# Shaping a minibinder against an E. coli GGDEF protein

The target is a GGDEF domain-containing protein from Escherichia coli, and the sequence used may cover just one domain. The site is a largely helical surface bordered by loops, with a mix of hydrophobic, polar and charged side chains.

Target sequence: MTGAYSRKSFDDSIKDIIGTGDSYLCFFDVDRFKFVNDNFGHLFGDEVLIYVVHYLKDKMNGFNFRIYRFGGDEFAIIYSGELCDLIRILKGLTDFEVGGLRCSCSFGVAAEKECTTAEALKLLADNRLYFSKIMVAHKSHGNNEWFFIDIERT

Starting binder: MSEEEKRLRKEIRARVLREPVEFFLEEGYEELKELLEKLKRMSAEEVSENAEELIEEFMEIIEKAEEEQ

Here is the predicted structure of the unmutated complex.
Amino acid sequence: MTGAYSRKSFDDSIKDIIGTGDSYLCFFDVDRFKFVNDNFGHLFGDEVLIYVVHYLKDKMNGFNFRIYRFGGDEFAIIYSGELCDLIRILKGLTDFEVGGLRCSCSFGVAAEKECTTAEALKLLADNRLYFSKIMVAHKSHGNNEWFFIDIERT
Amino acid sequence: MSEEEKRLRKEIRARVLREPVEFFLEEGYEELKELLEKLKRMSAEEVSENAEELIEEFMEIIEKAEEEQ
Repeated sequence: MTGAYSRKSFDDSIKDIIGTGDSYLCFFDVDRFKFVNDNFGHLFGDEVLIYVVHYLKDKMNGFNFRIYRFGGDEFAIIYSGELCDLIRILKGLTDFEVGGLRCSCSFGVAAEKECTTAEALKLLADNRLYFSKIMVAHKSHGNNEWFFIDIERT
Repeated sequence: MSEEEKRLRKEIRARVLREPVEFFLEEGYEELKELLEKLKRMSAEEVSENAEELIEEFMEIIEKAEEEQ
């Protein structure tokens, strides 16, 4: 359906990015995806997921990246290149529209150079995603662009 | 999971919780100074075990500061 790689493929690939100097891990999911499915049906939820993957494949065409799907609305990106290009592309998913519904994704981005092991890298990205989702749920600042600033300061 | 991995998880969670507090403090939210000092005195385990309450405290401080502006 989405054309994304599997969790097993991710587990194999993530081991290879430590020490490359230019690689990033991004975990992301669709905000309020259960609400979308419950109120608009699973076929529409699938349309949102298809939009997200098609957006990324289109905007990242020509970049060194892979998109992985873990299940439901949970995804990962392994990217090598300039951080500014990654951030610019991800910002297009902080506020978008599918079938008249405003949607968003939350992200957790970690640079491989921030970590010495794949486990630490995954934990860093995962926890950044976790806190971003809590911030979005409280709606104090609308979207998650502030956590992109933290990664750029490293 | 090994004890080393458990410690790493707690340390990273505590680190990531500090990131937004420090960012907003730098943006001028001086009301966050006490929360940052509290976080600095807490062990990684204490922060990790209380993360949701600490995030809620953070959000309440931000909301009050914005209401007073």

The binder has 69 residues, so every higher residue number below belongs to the target. Its first helix runs from the target's A120 and L123 past F131 toward W146, while its third meets I134, M135 and H138. All structures and shifts in binding described here are computed, not measured. Each candidate is made from the best design so far, called the baseline, and compared with it.

## 1. R13F

What does R13F do for binding? It improves predicted binding greatly. In the first helix, R13 hydrogen-bonds to the target's N127 and rests against Y130, whereas F13 lies against F131. The binder's neighboring I12 loses touch with A120 and N127. Pairing two aromatic rings probably repays these losses by burying hydrophobic surface. R13F is carried forward.

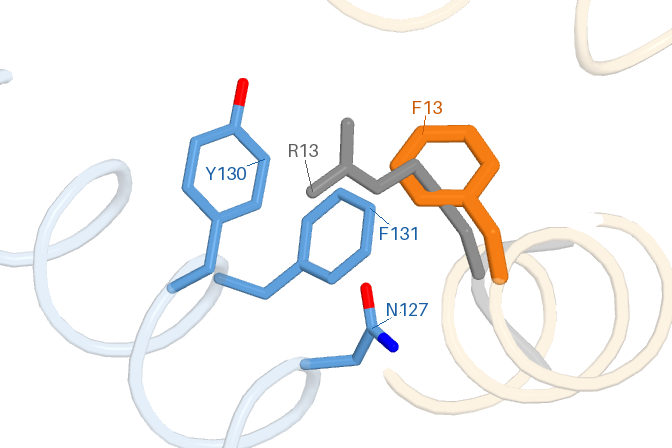
R13F beside N127, Y130 and F131, with the old side chain in gray, the new one in orange and the target's residues in blue. In every panel, a dashed line is a polar contact in that particular model; the text goes by what most predictions agree on, which may be fewer bonds.

## 2. R9M and F23M

Do R9M and F23M impair binding? Yes, predicted binding falls sharply. Position 9 still meets the target's L123. Farther along the first helix, M23 keeps W146 but trades I149 for R153. A flexible methionine may cover the tryptophan less well than a flat ring does, though either change could be responsible. The baseline stays.

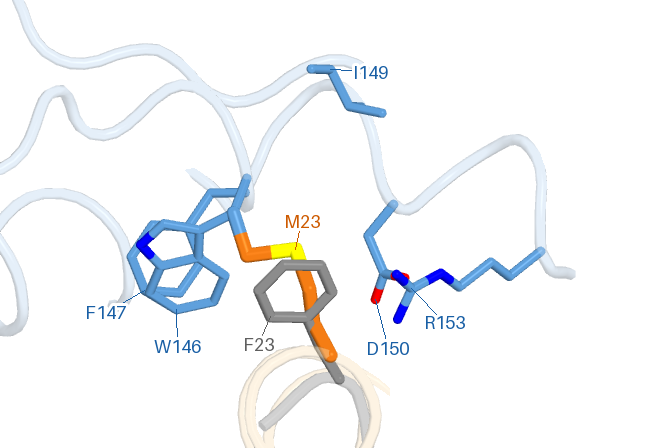
F23M with the target's W146, I149 and R153.

## 3. F24Y

With F24Y in the binder, would the complex be more or less stable? About equally stable, by prediction. Either ring at this first-helix position rests on the target's M135, and the added hydroxyl picks up no new partner. The baseline keeps F24.

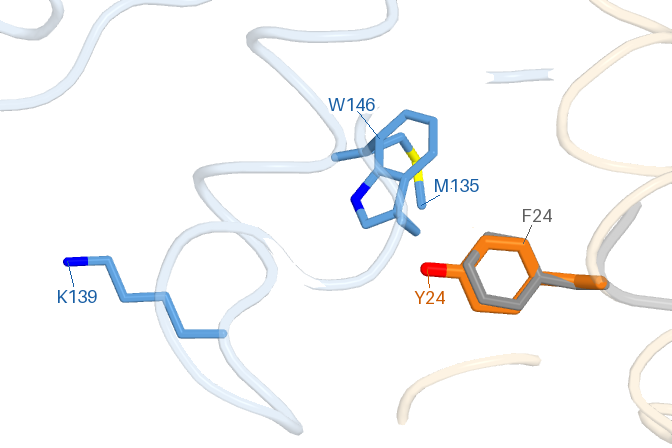
F24Y with the target's M135, K139 and W146.

## 4. I55W

Will I55W let the binder engage the target more strongly? No, much less strongly in the model. In the third helix, I55 sits against the target's F131 and I134. Tryptophan keeps both and also reaches M135, so lost contacts do not explain the result. Its double ring may simply be too bulky here. The change is dropped.

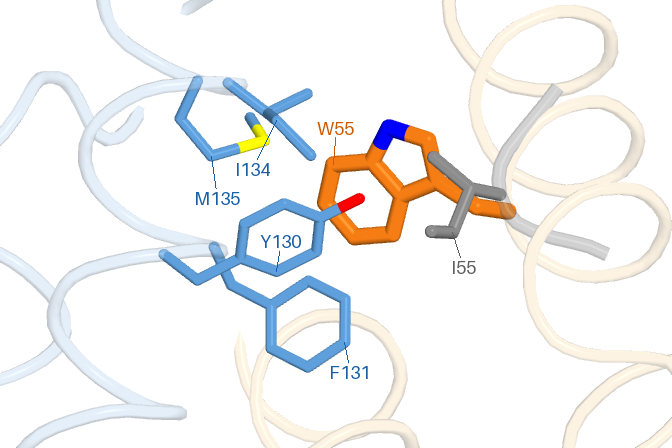
I55W with the target's F131, I134 and M135.

## 5. F13V and M59L

How do F13V and M59L affect binding? They are predicted to impair it severely. V13 gives up the target's F131 and only grazes N127, which the binder's I12 touches again. In the third helix, L59 keeps methionine's partners, M135 and H138. The missing ring is the likelier cause, although the pair does not isolate it. Neither change is kept.

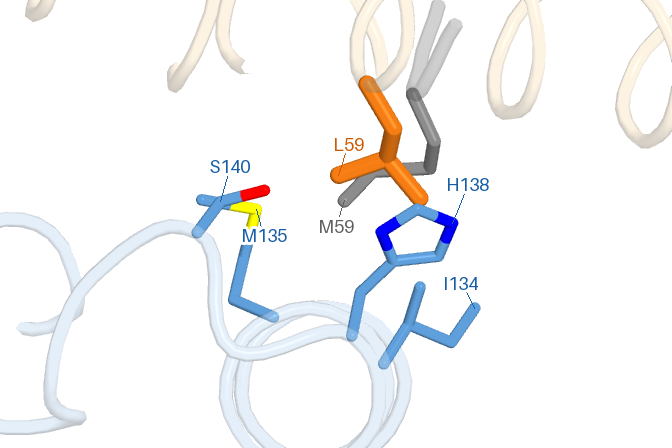
M59L with the target's I134, M135 and H138.

## 6. R9N, V16W and Y29Q

Do R9N, V16W and Y29Q weaken binding? Yes, predicted binding is far weaker, and the binder cannot be placed reliably. In the baseline, R9 touches the target's L123, V16 nestles among N127, R128 and F131, and the loop residue Y29 has no lasting target partner. Crowding by tryptophan at 16 is a plausible but unproven cause. The baseline stands.

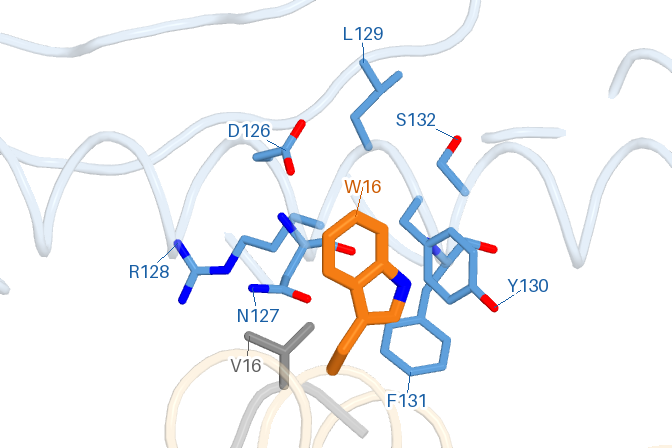
V16W, overlaid on the baseline's pose, with the target's N127, R128 and F131.

## 7. R9Q, F58A and I62D

Would R9Q, F58A and I62D make the complex more or less stable? Far less stable, by prediction, with no dependable arrangement to inspect. In the third helix, F58A removes a ring that lies on the target's M135, and I62D adds charge at a position without a consistent target contact. R9Q alters a partner of L123. Both the interface and the binder's own packing could suffer. All three are discarded.

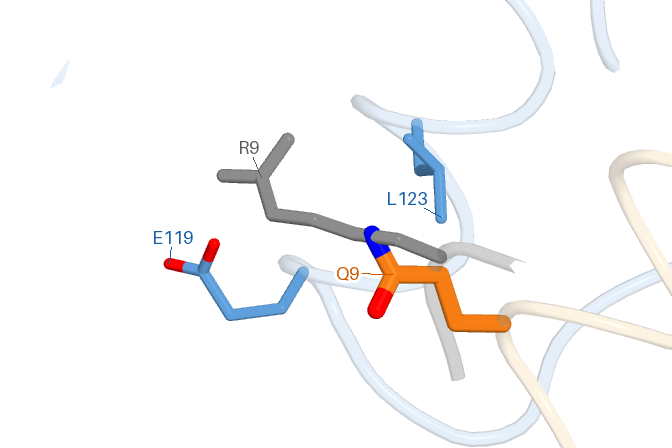
R9Q with the target's E119 and L123.

## 8. I12M and V16I

Will I12M and V16I give the binder a stronger hold? No, the expected hold is much weaker, and its placement becomes uncertain. In the baseline's first helix, I12 meets the target's L123 and L124, and V16 meets N127, R128 and F131. Both replacements remain hydrophobic, which suggests that shape matters at one or both positions. The baseline is unchanged.

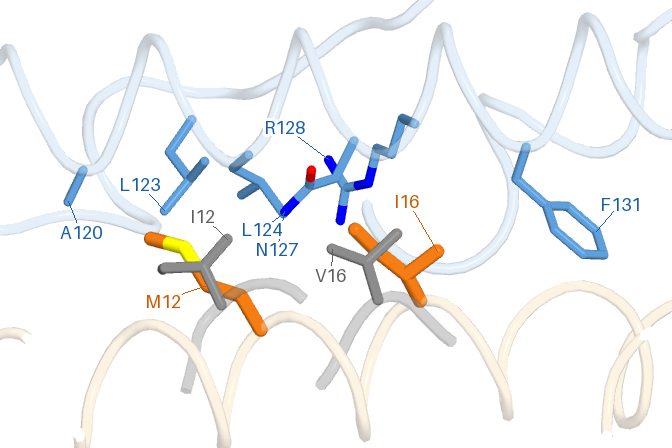
I12M and V16I with the target's L123, L124, N127, R128 and F131.

## 9. V16I, P20K and I55T

What do V16I, P20K and I55T do to binding? They greatly impair it in the model. I16 and the more polar T55 keep their partners. In the first helix, P20 rests on the target's W146, whereas K20 touches F131, hydrogen-bonds to the W146 backbone and forms a salt bridge with D150.

The binder also shifts. Its R9 gains a salt bridge to D126, I12 reaches N127 and F13 reaches I134, but L8 leaves A120, F23 leaves W146 and E19 loses its salt bridge to R128. The new contacts apparently fail to replace the old fit, and nothing is kept.

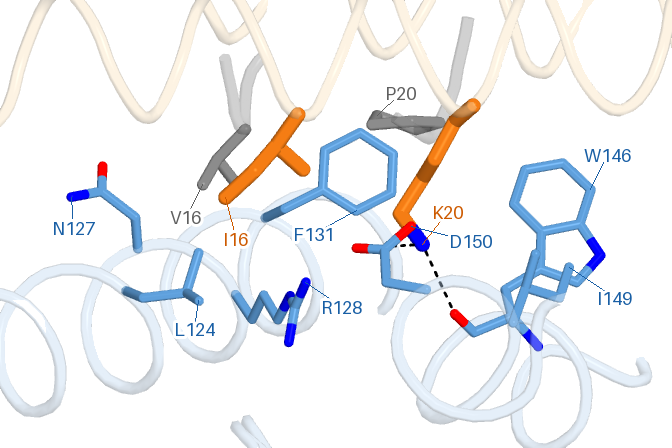
V16I and P20K with the target's R128, F131, W146 and D150.

## 10. M59L, I62L and E63D

Do M59L, I62L and E63D impair binding? No, they improve predicted binding. All lie in the third helix. L59 keeps the target's H138 but leaves M135, while L62 brushes M135 and H141, where isoleucine has no regular contact. D63 preserves glutamate's hydrogen bond to H138, lies against that residue and adds a bond to S140. The shorter acid may suit this polar loop, but no single change can be credited. All three join the baseline.

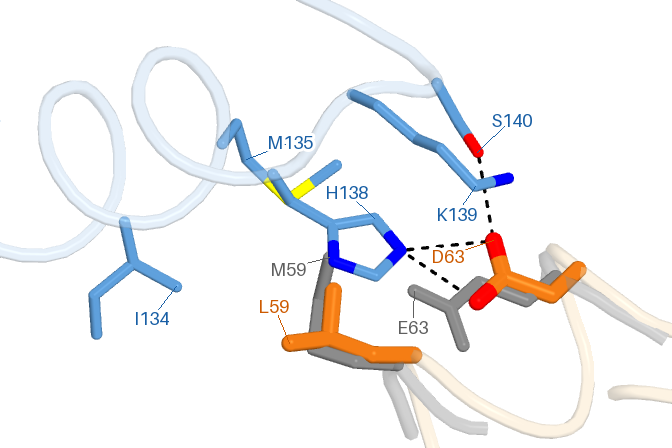
M59L and E63D with the target's M135, H138 and S140.

## 11. L8M and E19R

With L8M and E19R in the first helix, would the complex be more or less stable? It is computed to be much less stable. M8 keeps the target's A120 but loses L123. E19 forms a salt bridge with R128 while sitting near the like-charged D150, and R19 bridges to D150 instead. The swap removes one repulsion, but the R128 pairing may be worth more. Neither change is adopted.

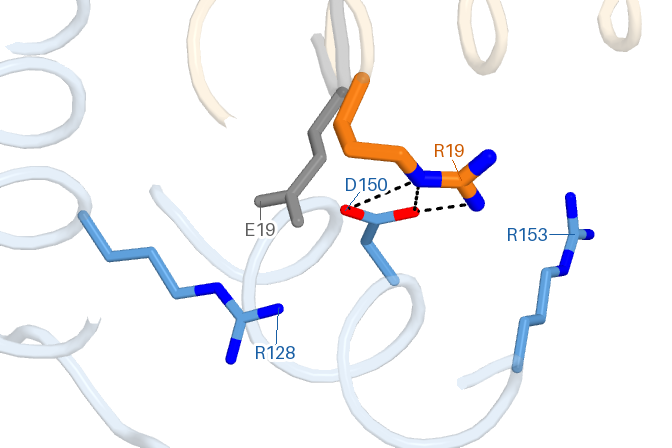
E19R with the target's R128, D150 and R153.

## 12. E19H

Will E19H make the binder engage more strongly? No, far less strongly by prediction, and no trustworthy pose emerges. Histidine is mostly uncharged at neutral pH, so it should ease repulsion from the target's D150 but forfeit the salt bridge to R128. That bridge seems to outweigh the nearby like charge. E19 stays.

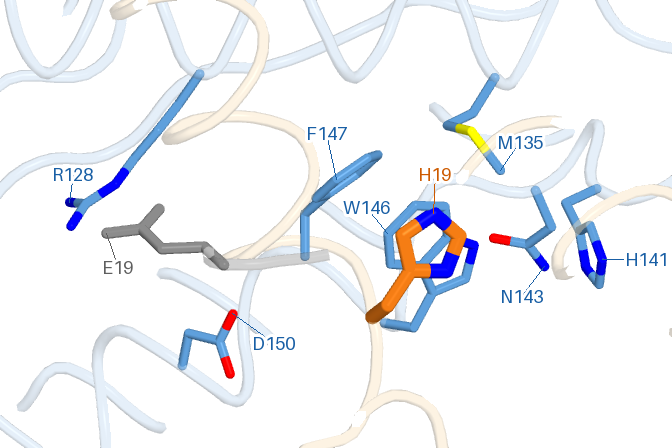
E19H, overlaid on the baseline's pose, with the target's R128, W146 and D150.

## 13. E19P

What is the effect of E19P on binding? A large predicted loss, with the binder's position left unresolved. Proline has no charge to offer the target's R128, and it lacks the backbone hydrogen that helps hold a helix together. Directly before the binder's P20, it may also distort the first helix. The baseline stands.

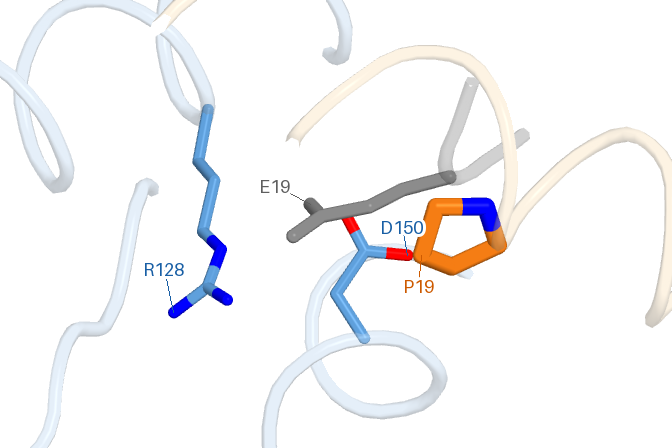
E19P with the target's R128 and D150.

## 14. L8I, F13Y and F23L

Do L8I, F13Y and F23L weaken binding? Yes, modelled binding drops steeply. I8 loses the target's A120 and only skims L123. Y13 retains Y130 and F131, both of which F13 touches in this baseline, and L23 retains W146 and I149. Looser packing at 8, the hydroxyl at 13 or the lost ring at 23 could each contribute, and the contacts do not settle which. None is kept.

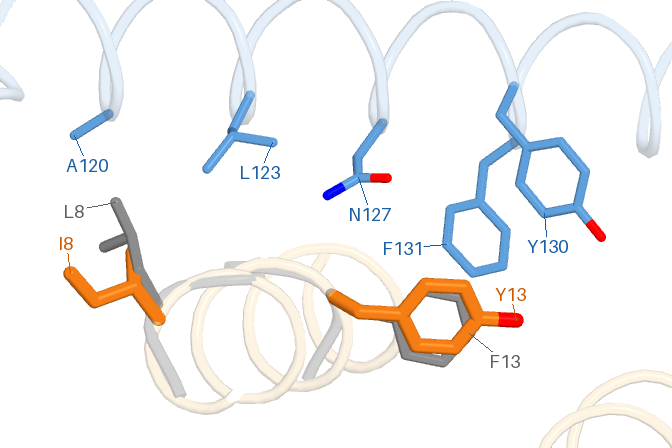
F13Y and L8I with the target's A120, L123, Y130 and F131.

## 15. L8M

Would L8M alone leave the complex more or less stable? About equally stable in the model. M8 keeps the target's A120 and L123 and adds E119, while the binder's D63 loses its hydrogen bond to S140. Since methionine is tolerated here, E19R is the likely source of the loss in candidate 11. The baseline retains L8.

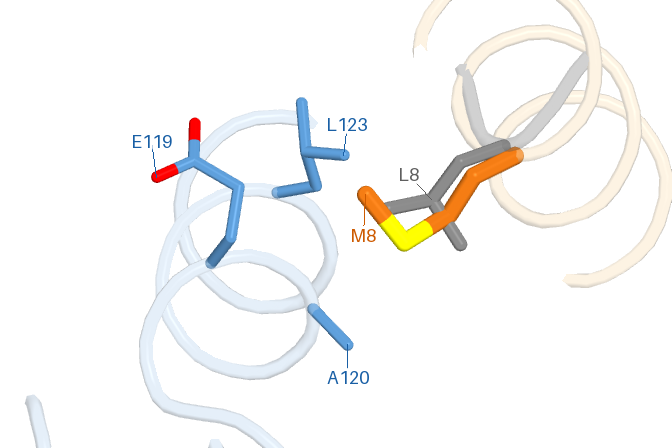
L8M with the target's E119, A120 and L123.

## 16. F13A, F23Y and F58Y

Will F13A, F23Y and F58Y tighten the binder's grip? No, the predicted grip is far weaker. A13 loses the target's Y130 and F131 and scarcely reaches N127. Y23 keeps W146 and I149, and Y58 adds F131 to M135. Elsewhere in the binder, I12 gains N127 and P20 gains F131, while V16 loses F131 and D63 its bond to S140. As in candidate 5, removing the ring at 13 is the leading suspect, though it is not tested alone. The baseline stays.

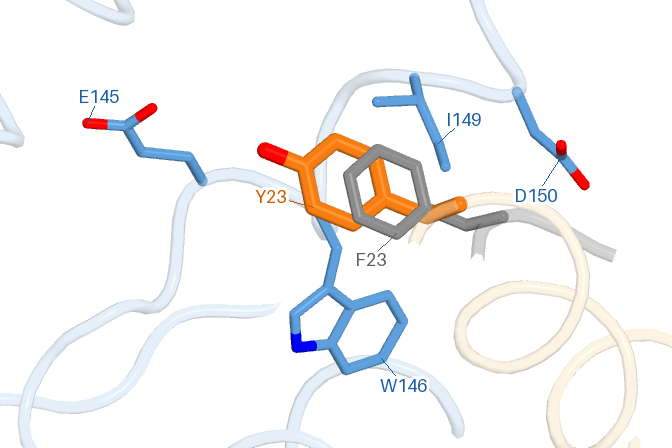
F23Y with the target's W146, I149 and D150.

## 17. P20V and F24Y

How do P20V and F24Y affect binding? They improve it, by prediction. Position 20 moves from the target's W146 to F131, Y24 keeps M135 and W146 but leaves H141, and the binder's I12 gains N127. Valine may add useful cover over F131 and allow a more regular helix. F24Y alone makes little difference in candidate 3, which points toward P20V, but that comparison uses an earlier baseline. Both changes are carried forward.

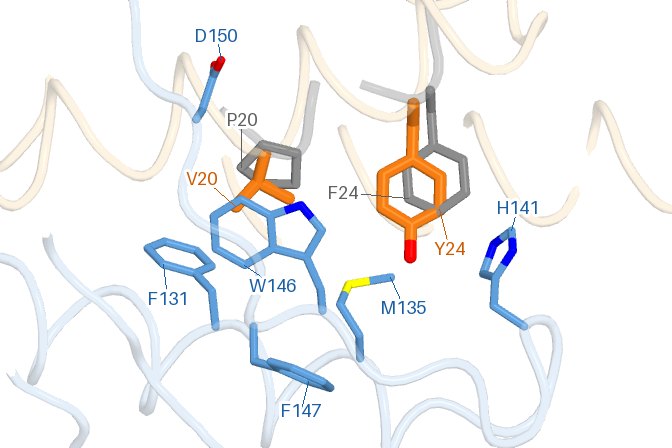
P20V and F24Y with the target's F131, M135, H141 and W146.

## 18. L17R, E19D and L62Y

Do L17R, E19D and L62Y impair binding? Yes, the computed loss is large. In the first helix, R17 still lies against the target's F131, but D19 makes only glancing contact with R128 in place of a salt bridge. Y62 trades H141 for M135 and K139, hydrogen-bonding to the latter. The binder's F13 also loses F131, and Y24 loses M135. Aspartate may be too short for the bridge, though the other changes could share the blame. All are dropped.

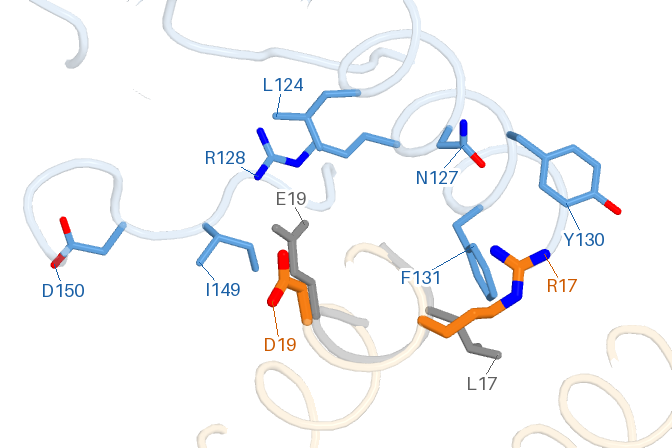
E19D and L17R with the target's R128, F131 and D150.

## 19. Y29V

If Y29V went into the binder, would the complex be more or less stable? Its predicted stability is about the same. The loop residue Y29 just brushes the target's H141, valine makes no lasting contact, and the binder's E66 comes to touch S140. This ring appears to contribute little to the interface. The baseline keeps Y29.

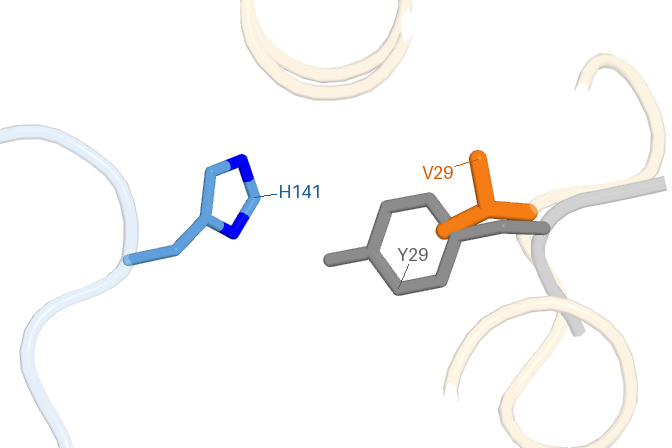
Y29V with the target's H141.

## Which design comes out best?

Candidate 17 does, carrying R13F, P20V, F24Y, M59L, I62L and E63D. It is predicted to bind far better than the starting design, and its interface is modelled with confidence.

Final binder: MSEEEKRLRKEIFARVLREVVEFYLEEGYEELKELLEKLKRMSAEEVSENAEELIEEFLEILDKAEEEQ

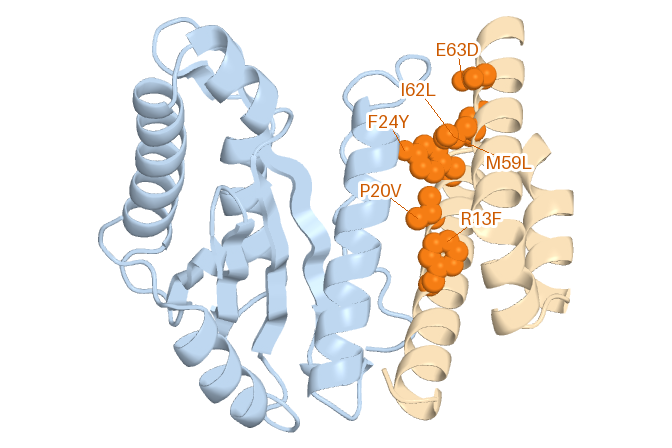
The whole final complex, with the target in pale blue, the binder in pale orange and the side chains that differ from the start as orange spheres.

## What does this target want from a binder?

The predictions favor closely fitted hydrophobic side chains around the target's F131. Phenylalanine at binder position 13, lying against Y130 and F131, has the clearest support, since it brings a large predicted gain on its own. The binder's V16, L17, V20 and I55 complete the cluster. On one side, its L8 and I12 cover the patch around L123, with methionine tolerated at 8. On the other, rings at 23, 24 and 58 cover W146 and M135.

They also favor glutamate at 19, paired with the target's R128 despite the acids nearby. Histidine and proline each fare much worse alone, as do arginine and aspartate in combinations, suggesting that both charge and reach matter. Near the target's H138 loop, the preferred set is L59, L62 and D63, supported only as a group.

The predictions argue against tryptophan at 55 and against giving up E19. Candidates that shrink 13, enlarge 16 or replace F23 also fare much worse, though always with other changes present. Extra contacts alone are a poor guide: the favored designs fit snugly around F131 while keeping the salt bridge to R128.